Biochemist: The target is a LytTR family DNA-binding domain-containing protein: MKLTVVISPEYDESLITVTAPEMTDEIRRIMDFAAGEDFQIRYCESETERNLSGHGKTRIVGSRGTDAVILAPREVQAFFTREKAVYAFARGGEWKIRLRLCELEKLPDPDGNFIRISQSELVNLRAVEKLDLSISGTVTVFLKNGHKFYVSRRCLKAFKKAVGL

The starting binder is a nanobody, with both chains numbered sequentially: QVQLVETGGGLVQAGGSLRLSCAASGSTSFILKMGWFRQAPGKEREFVATIRWSDGSTYYADSVKGRFTISRDNGKNMVYLQMHSLKPEDTAIYYCAAQRLFPSGDLGTYDYWGQGTQVTVSS

Predicted complex (target, then binder):
């Protein structure tokens, strides 16, 4: 593995990018170090080499204690904030995410179906079990994992358009 | 429930153009996303392009970026694939597919598929 350091005013921020044909133990060690140093970590595969049958290449690192997972957006049922941190519901649990909610909302993933429903919540529309429309001017979203969410008034028009209401 | 019918396939010379159409009928009110896939003889079905119904945002496979454009007609439940600069390797059966709210399957799968339309690009 080679290290090149380039310092130039053309860069807006300091960034570490690892480009490799496959995941290696060296790369895992770098990710573990970066996680300990409070880096924002984003894992992505090249789109140029992917033969995708309905699957995007974006991957998201989630953590829980000493455990880490690499999540596809299609595995995530919702993203939410709690105590100034971002979490994902996926794989039967909650995973801490080092991306901001606004960044997650804009991920380029053909399999992702996320929509913002409040300042603190994104929902995967494919994870919706039902919608409760019984109260005029409100929508309650029930996910397949048993969680429910309320669509904020600010988000209601965009939500209804997204689901065809 | 949702029925998809593709049209516009055919034989075209390399460098030529074709426009595929997909008509959706039935219970179409909860469509989230529609897309095009293709399958060449002896190969796995592969993603070509998708369009999100709510905001019209699009995604393309790298092999077709800059040559293919997916679009939709808001009033007619129609999705189009405009293909330019066609190559022999674009020869395949092209399938229209849709994802909807309240799926019965996996979060990443497409719930509905058309029968496909043949595109043949001669050299």
């Amino acid at each position: 593995m080679k290290l090149t350091v380039v310092i130039s005013p053309e860069y807006d921020e300091s960034l570490i990018t690892v480009t490799a044909p496959e995941m290696t133990d060296e790369i895992r060690r770098i990710m573990d170090f970066a996680a300990g140093e409070d880096f924002q970590i984003r894992y992505c595969e090249s789109e140029t080499e992917r033969n995708l049958s309905g699957h995007g290449k974006t991957r998201i690192v989630g953590s829980r204690g000493t455990d880490a997972v690499i999540l596809a957006p299609r595995e995530v049922q919702a993203f939410f904030t709690r105590e100034k941190a971002v979490y994902a519901f996926a794989r039967g649990g909650e995973w801490k995410i080092r991306l901001r909610l606004c960044e997650l909302e804009k991920l380029p993933d053909p399999d992702g179906n996320f929509i913002r429903i409040s300042q603190s919540e994104l929902v995967n529309l494919r994870a919706v079990e039902k919608l409760d429309l019984s109260i005029s001017g409100t929508v309650t979203v029930f996910l397949k994992n048993g969680h429910k969410f309320y669509v904020s008034r600010r988000c209601l028009k965009a939500f209804k358009k997204a689901v065809g209401l | 429930q949702v029925q998809l019918v593709e049209t516009g396939g055919g034989l075209v010379q390399a460098g030529g153009s074709l426009r595929l159409s997909c008509a959706a009928s039935g219970s179409t009110s909860f469509i989230l996303k529609m897309g095009w896939f293709r399958q060449a003889p002896g190969k796995e079905r592969e993603f070509v392009a998708t369009i999100r119904w709510s905001d019209g945002s699009t995604y393309y496979a790298d092999s077709v970026k800059g040559r293919f454009t997916i679009s939709r007609d808001n009033g007619k439940n129609m999705v189009y694939l405009q293909m330019h600069s066609l190559k022999p390797e674009d020869t395949a059966i092209y399938y229209c597919a849709a994802q909807r709210l309240f799926p019965s399957g996996d979060l990443g799968t497409y719930d509905y598929w058309g029968q496909g339309t043949q595109v043949t690009v001669s050299s």

Structural biologist: All the structures and binding effects here are computed, not measured.

Biochemist: In the binder, Ser29 grazes target Val163 and Gly164, Leu107 packs against target Arg74, Arg126 and Ala127, and Gly108 skims target Gly54, Arg74 and Asp111. Does Ser29Ala/Leu107Val/Gly108Arg damage the interface?

Structural biologist: Yes, binding likely suffers badly, and no reliable complex emerges. Valine may be too short or arginine repelled by the target's arginines. The starting design remains the incumbent.

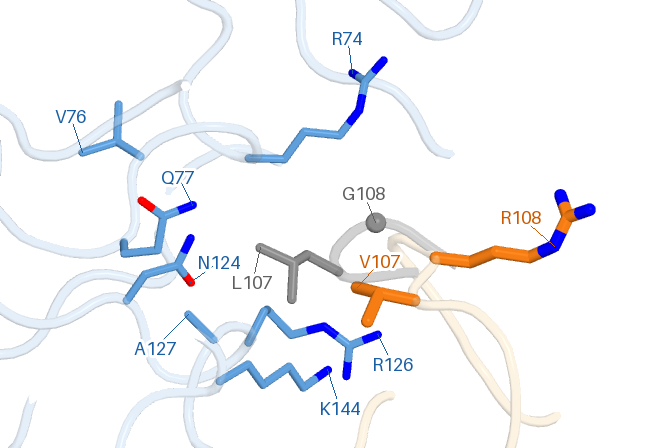
Leu107Val/Gly108Arg, with old side chains gray, new ones orange and target residues, including Arg74 and Arg126, blue. In every panel, a dashed line is a polar contact in that particular model; the text follows the consensus of the predictions, so the two can differ.

Biochemist: Binder Arg52, in CDR2, hydrogen-bonds to the backbone of target Gly112, while Ser104, in CDR3, has no lasting contact. Suppose Arg52Lys/Ser104Ala is introduced. What happens to binding?

Structural biologist: Probably little change, so the incumbent stays. Lys52 only brushes target Phe114, and binder Leu101 loses target Val128. The arginine's hydrogen bond seems dispensable.

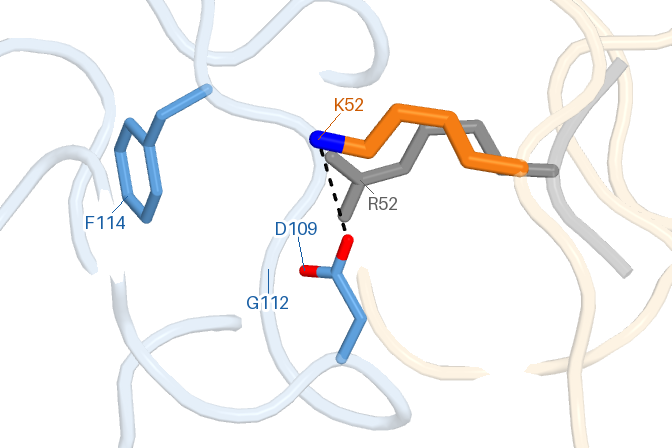
Arg52Lys with target Asp109, Gly112 and Phe114.

Biochemist: In CDR3, the backbones of Arg100 and Asp106 bond to target Arg126, while Pro103 rests against it and bonds to target Lys144. Compared with the incumbent, does Arg52Lys/Arg100Ala/Pro103Lys/Asp106Pro bind better?

Structural biologist: Yes, predicted binding improves, making this the incumbent. Those backbone hydrogen bonds survive, which may explain why the side chains can vary. Lys52 touches the target only lightly, and binder Tyr59 and Leu101 lose some packing, so the contacts don't explain the gain.

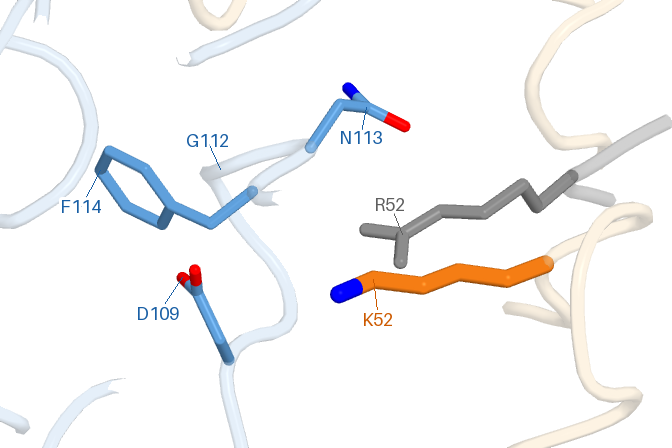
Arg52Lys with target Asp109, Gly112, Asn113 and Phe114.

Biochemist: Binder Phe102 lies against target Glu129, Lys130 and Leu131, and Ser104 grazes target Lys144. Target Arg126 bonds to binder Thr109's backbone and forms a salt bridge with binder Asp111. Does Phe102Gly/Ser104Gln/Thr109Asp/Asp111Glu harm the interface?

Structural biologist: Yes, binding likely suffers greatly, with no dependable placement. Glycine removes the aromatic packing surface, and glutamate, though still negative, may be too long for the bridge.

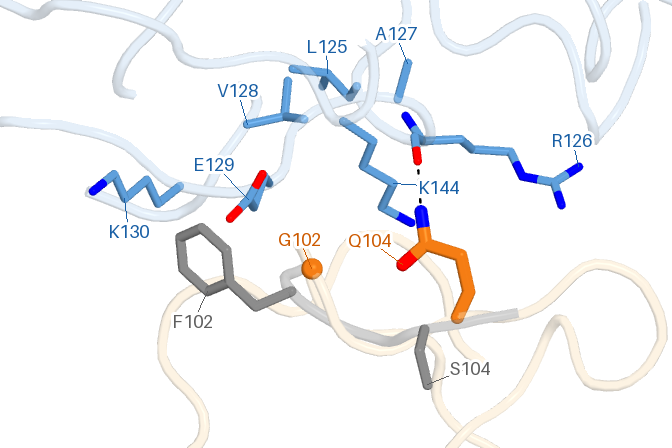
Phe102Gly/Ser104Gln with target Glu129, Lys130 and Lys144.

Biochemist: Binder Tyr59 sits against target Pro108 and Pro110, while binder Leu107, Thr109 and Asp111 all engage target Arg126. What happens with Tyr59Leu/Leu107Val/Thr109Asn/Asp111Ser?

Structural biologist: Binding probably weakens sharply, and the new contacts are uncertain. Aromatic rings pack well against proline, and serine cannot form a salt bridge, so either loss could matter.

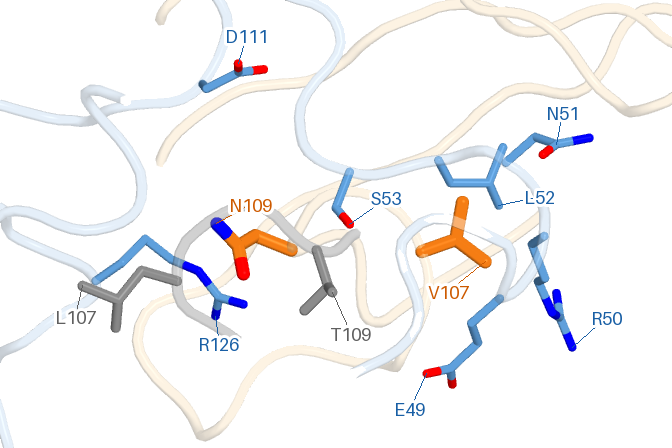
Leu107Val/Thr109Asn overlaid on the incumbent's pose, with target Leu52, Ser53 and Arg126.

Biochemist: Lys33, in CDR1, hydrogen-bonds to the target backbone at Pro110 and Gly112. Does Lys33Tyr/Phe102Val/Asp111Tyr, which also replaces the ring against target Lys130 and the partner of target Arg126, improve on the incumbent?

Structural biologist: No, predicted binding declines steeply, without a convincing complex. Separate anchors change together, so I can't assign the blame.

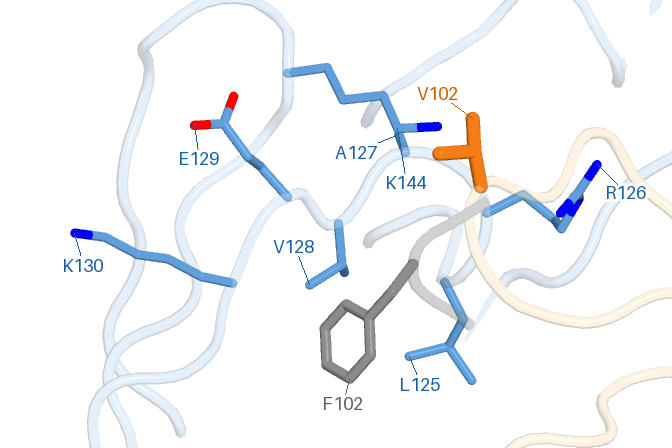
Phe102Val overlaid on the incumbent's pose, with target Val128, Glu129 and Lys130.

Biochemist: Binder Leu32 nestles against target Asn113, Leu125 and Arg126, and Tyr110 skims target Leu52 and Pro110. Does Leu32Ile/Tyr110Leu damage the interface?

Structural biologist: Yes, binding likely suffers severely, and the binder cannot be placed reliably. Isoleucine branches closer to the backbone and may fit poorly, or Tyr110 may support CDR3's shape.

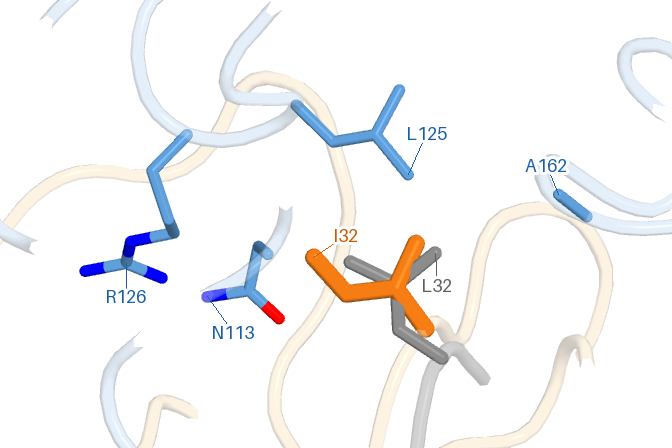
Leu32Ile with target Asn113, Leu125 and Arg126.

Biochemist: Binder Leu101 meets target Leu125 and Val163, and binder Asp111 pairs with target Arg126. Suppose Leu101Tyr/Asp111Gly goes in. What follows?

Structural biologist: Binding probably becomes much weaker, with no trustworthy arrangement. Tyrosine may crowd that hydrophobic patch, while glycine gives up the charge pair.

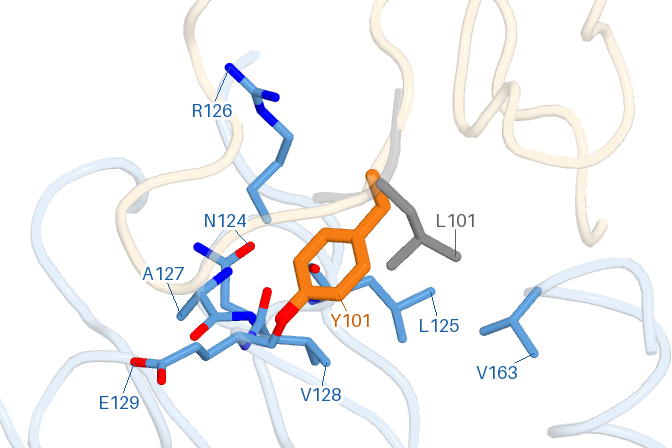
Leu101Tyr overlaid on the incumbent's pose, with target Leu125, Val128 and Val163.

Biochemist: Lys33Arg/Asp111Leu replaces the binder's hydrogen-bond donor to target Pro110 and Gly112, along with its partner for target Arg126. Is binding better than the incumbent's?

Structural biologist: No, it is predicted to fall a long way, leaving no clear contacts. Arginine keeps the positive charge but changes the reach, and losing the salt bridge might be enough alone.

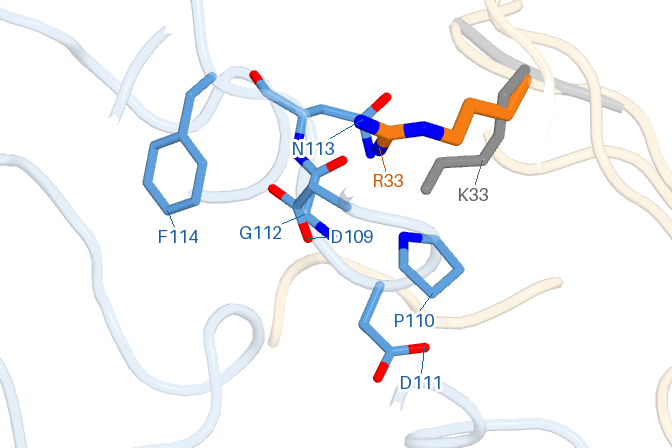
Lys33Arg overlaid on the incumbent's pose, with target Pro110 and Gly112.

Biochemist: Binder Ser29 brushes target Val163 and Gly164, and Thr109 bonds through its backbone to target Arg126. Does Ser29Leu/Thr109Gly hurt the interface?

Structural biologist: No, it likely benefits binding and becomes the incumbent. Leu29 makes no stable contact, and Gly109 keeps the backbone bond. Glycine might ease the loop's geometry, but the contacts show no cause.

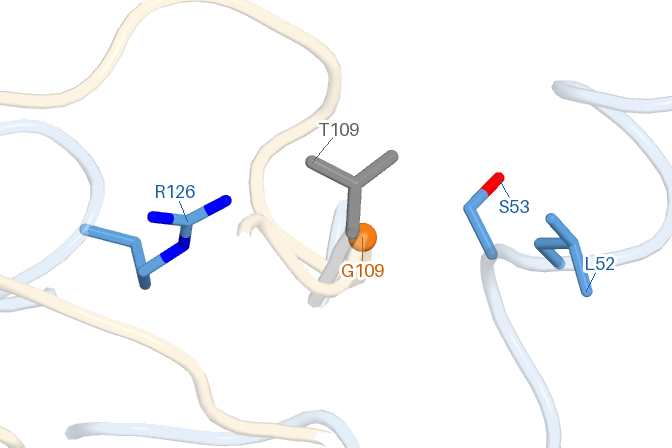
Thr109Gly with target Leu52, Ser53 and Arg126.

Biochemist: Binder Lys33 bonds to target Pro110 and Gly112, and Ser54 rests on target Ala162. What would Lys33Leu/Ser54Arg do?

Structural biologist: It would probably weaken binding greatly, and no credible complex appears. Leucine's side chain cannot donate hydrogen bonds, and arginine may be too bulky for serine's place.

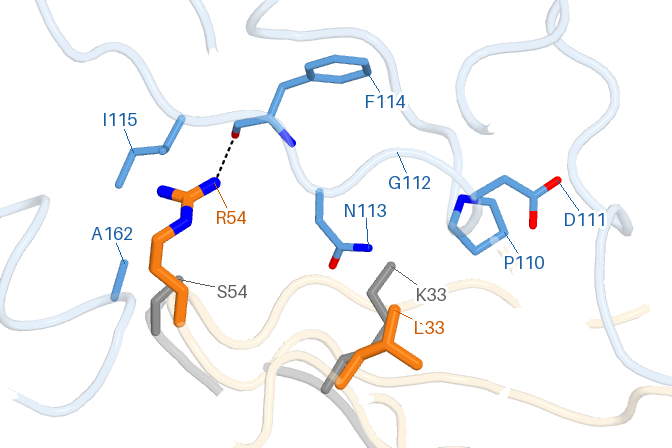
Lys33Leu/Ser54Arg with target Pro110, Gly112 and Ala162.

Biochemist: Binder Leu29 has no regular partner, Ser104 grazes target Met23, Arg126 and Lys144, and Gly108 skims target Ser53, Gly54, Arg74 and Asp111. Does Leu29Ser/Ser104Ala/Gly108His bind better than the incumbent?

Structural biologist: Yes, modelled binding improves, and these edits carry forward. His108 packs against target Ser53, Arg74 and Asp111, plausibly filling space that glycine leaves empty, and Ala104's backbone bonds to target Arg126. Binder Lys52 and Lys76 gain bonds to the target backbone, while binder Leu32, Lys33 and Ser54 lose some contact. No single edit can take the credit.

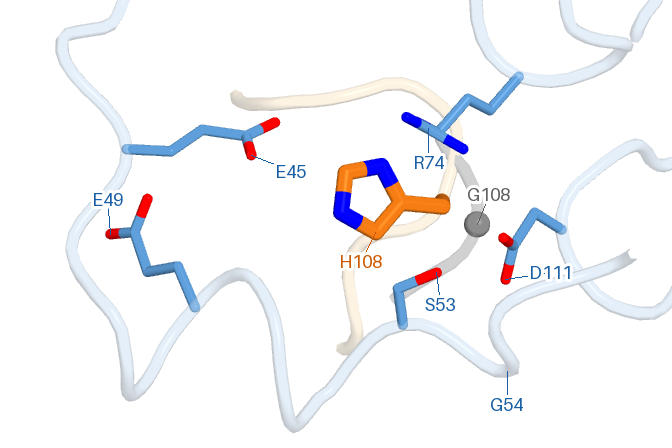
Gly108His with target Ser53, Gly54, Arg74 and Asp111.

Biochemist: Binder Phe102 covers target Glu129 through Leu131, and Leu107 meets target Arg74, Gln77, Arg126 and Ala127. Target Arg126 also bonds to binder Pro106's backbone and brushes binder Gly109. Does Phe102Trp/Pro106Ala/Leu107Ile/Gly109Ala damage the interface?

Structural biologist: Yes, binding likely suffers heavily, with no settled placement. Tryptophan and isoleucine are still hydrophobic, so exact shape may matter, though the alanines could also disturb the loop.

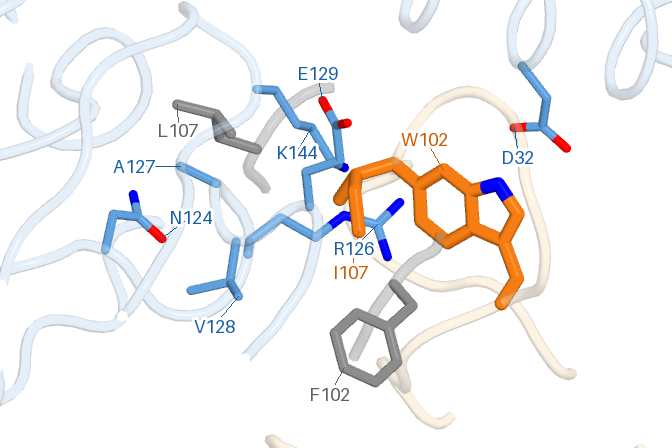
Phe102Trp/Leu107Ile overlaid on the incumbent's pose, with target Arg126, Ala127 and Glu129.

Biochemist: In the binder, Ser29 grazes target Val163 and Gly164, Leu32 meets target Leu125, Lys33 bonds to target Pro110, and Tyr110 lacks a consistent contact. Suppose Ser29Gly/Leu32His/Lys33Gln/Tyr110Leu is introduced. What happens?

Structural biologist: Binding probably weakens drastically, and the contacts can't be read reliably. Polar histidine may suit target Leu125 poorly, and neutral glutamine may hold the backbone less well than lysine.

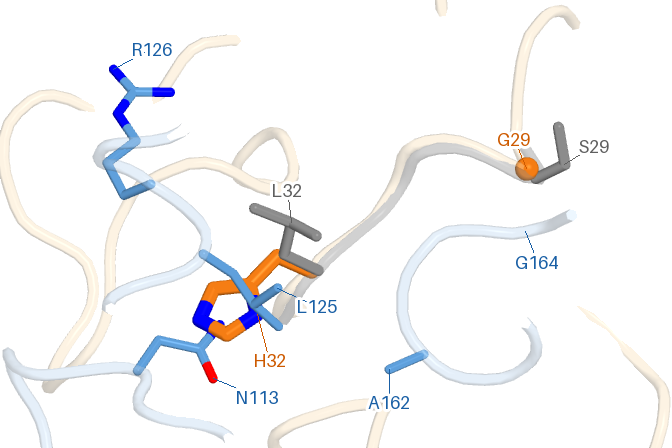
Ser29Gly/Leu32His overlaid on the incumbent's pose, with target Leu125, Arg126 and Gly164.

Biochemist: Met34, in CDR1, has no persistent target contact, and binder Gly109 just reaches target Arg126. Does Met34Asn/Gly109Asn improve on the incumbent?

Structural biologist: Yes, computed binding improves, so it takes over. Asn34 still has no steady partner, Asn109 only brushes target Arg126, and binder Lys52 loses its bond to target Asp109. That leaves the gain unexplained.

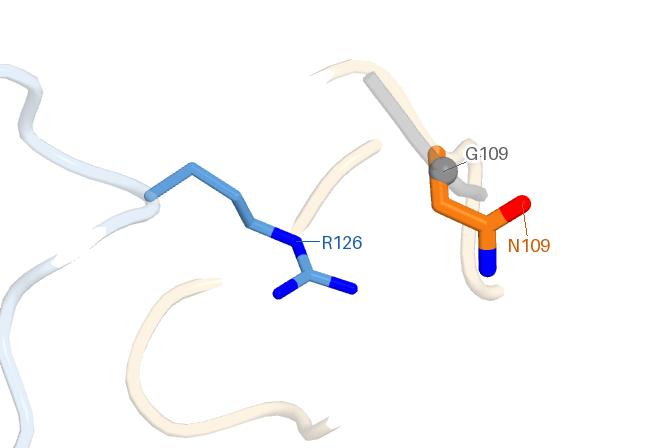
Gly109Asn with target Arg126.

Biochemist: Binder Tyr59 lies across target Pro108, Asp109 and Pro110, and binder Asp111 still pairs with target Arg126. Does Tyr59Asn/Asp111Thr harm the interface?

Structural biologist: Yes, binding likely suffers a great deal, and no firm complex emerges. Losing the ring, the charge or both could be responsible.

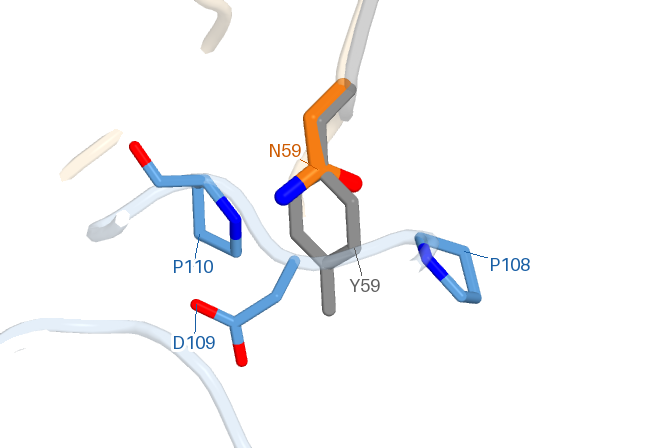
Tyr59Asn overlaid on the incumbent's pose, with target Pro108, Asp109 and Pro110.

Biochemist: Tyr59Ser/Gly105Tyr replaces that same ring on the target's prolines, plus a CDR3 glycine that skims target Arg126 and Lys144. What happens to binding?

Structural biologist: It probably drops sharply, with no reliable placement even though binder Asp111 remains. This strengthens the case for Tyr59, although a bulky Tyr105 could distort CDR3.

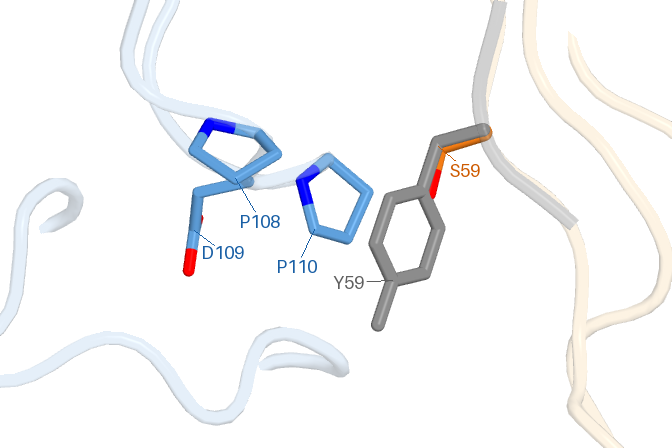
Tyr59Ser overlaid on the incumbent's pose, with target Pro108, Asp109 and Pro110.

Biochemist: Binder Ser29 and Phe30 lightly touch target Val163, while target Arg126 grazes binder Pro106 and pairs with binder Asp111. Does Ser29Gly/Phe30Asn/Pro106Thr/Asp111Thr bind better than the incumbent?

Structural biologist: No, expected binding declines severely, without a dependable complex. The salt bridge is the only substantial contact these residues make, so I suspect its loss, though loop shape may change too.

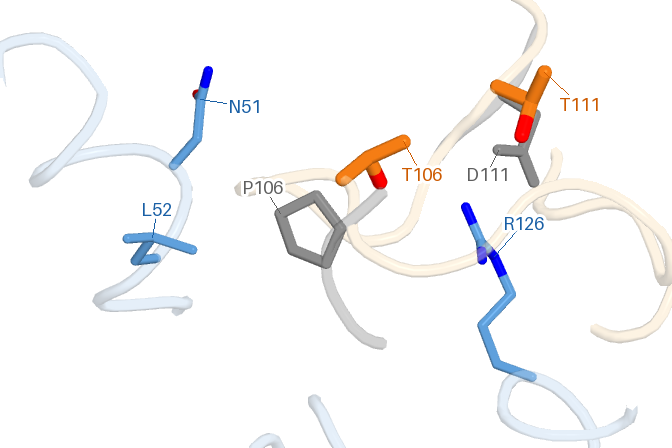
Pro106Thr/Asp111Thr overlaid on the incumbent's pose, with target Asn51, Leu52 and Arg126.

Biochemist: Which design is best overall?

Structural biologist: The one carrying Met34Asn/Arg52Lys/Arg100Ala/Pro103Lys/Ser104Ala/Asp106Pro/Gly108His/Thr109Asn relative to the start. Its predicted binding is far better, and its interface is modelled with confidence. Its sequence is: QVQLVETGGGLVQAGGSLRLSCAASGSTSFILKNGWFRQAPGKEREFVATIKWSDGSTYYADSVKGRFTISRDNGKNMVYLQMHSLKPEDTAIYYCAAQALFKAGPLHNYDYWGQGTQVTVSS

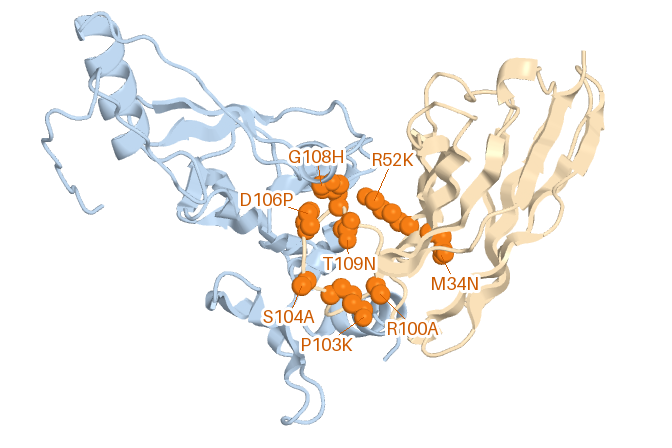
The whole final complex, with the target pale blue, the binder pale orange and side chains that differ from the start as orange spheres.

Biochemist: What does this target want from a binder?

Structural biologist: The predictions favor a CDR3 that surrounds target Arg126, with a salt bridge from binder Asp111, packing from binder Gln99 and Leu107, and backbone hydrogen bonds from binder Lys103 and Ala104. They favor hydrophobic binder side chains nearby: Leu32 on target Leu125, Leu101 on target Val128 and Val163, and Phe102 along target Glu129 through Leu131. The target loop around Pro110 suits the binder's aromatic Tyr59 and hydrogen-bonding Lys33, and binder His108 adds packing against target Gly54 and Arg74.

The room for change lies mainly at binder positions that touch lightly or through their backbone, such as 100, 104 and 109. The predictions argue against replacing binder Asp111, Lys33, Tyr59 or Phe102, and against even valine or isoleucine at binder position 107. Every design that does so is predicted to bind far worse, although those edits always come with others, so their separate costs remain an inference.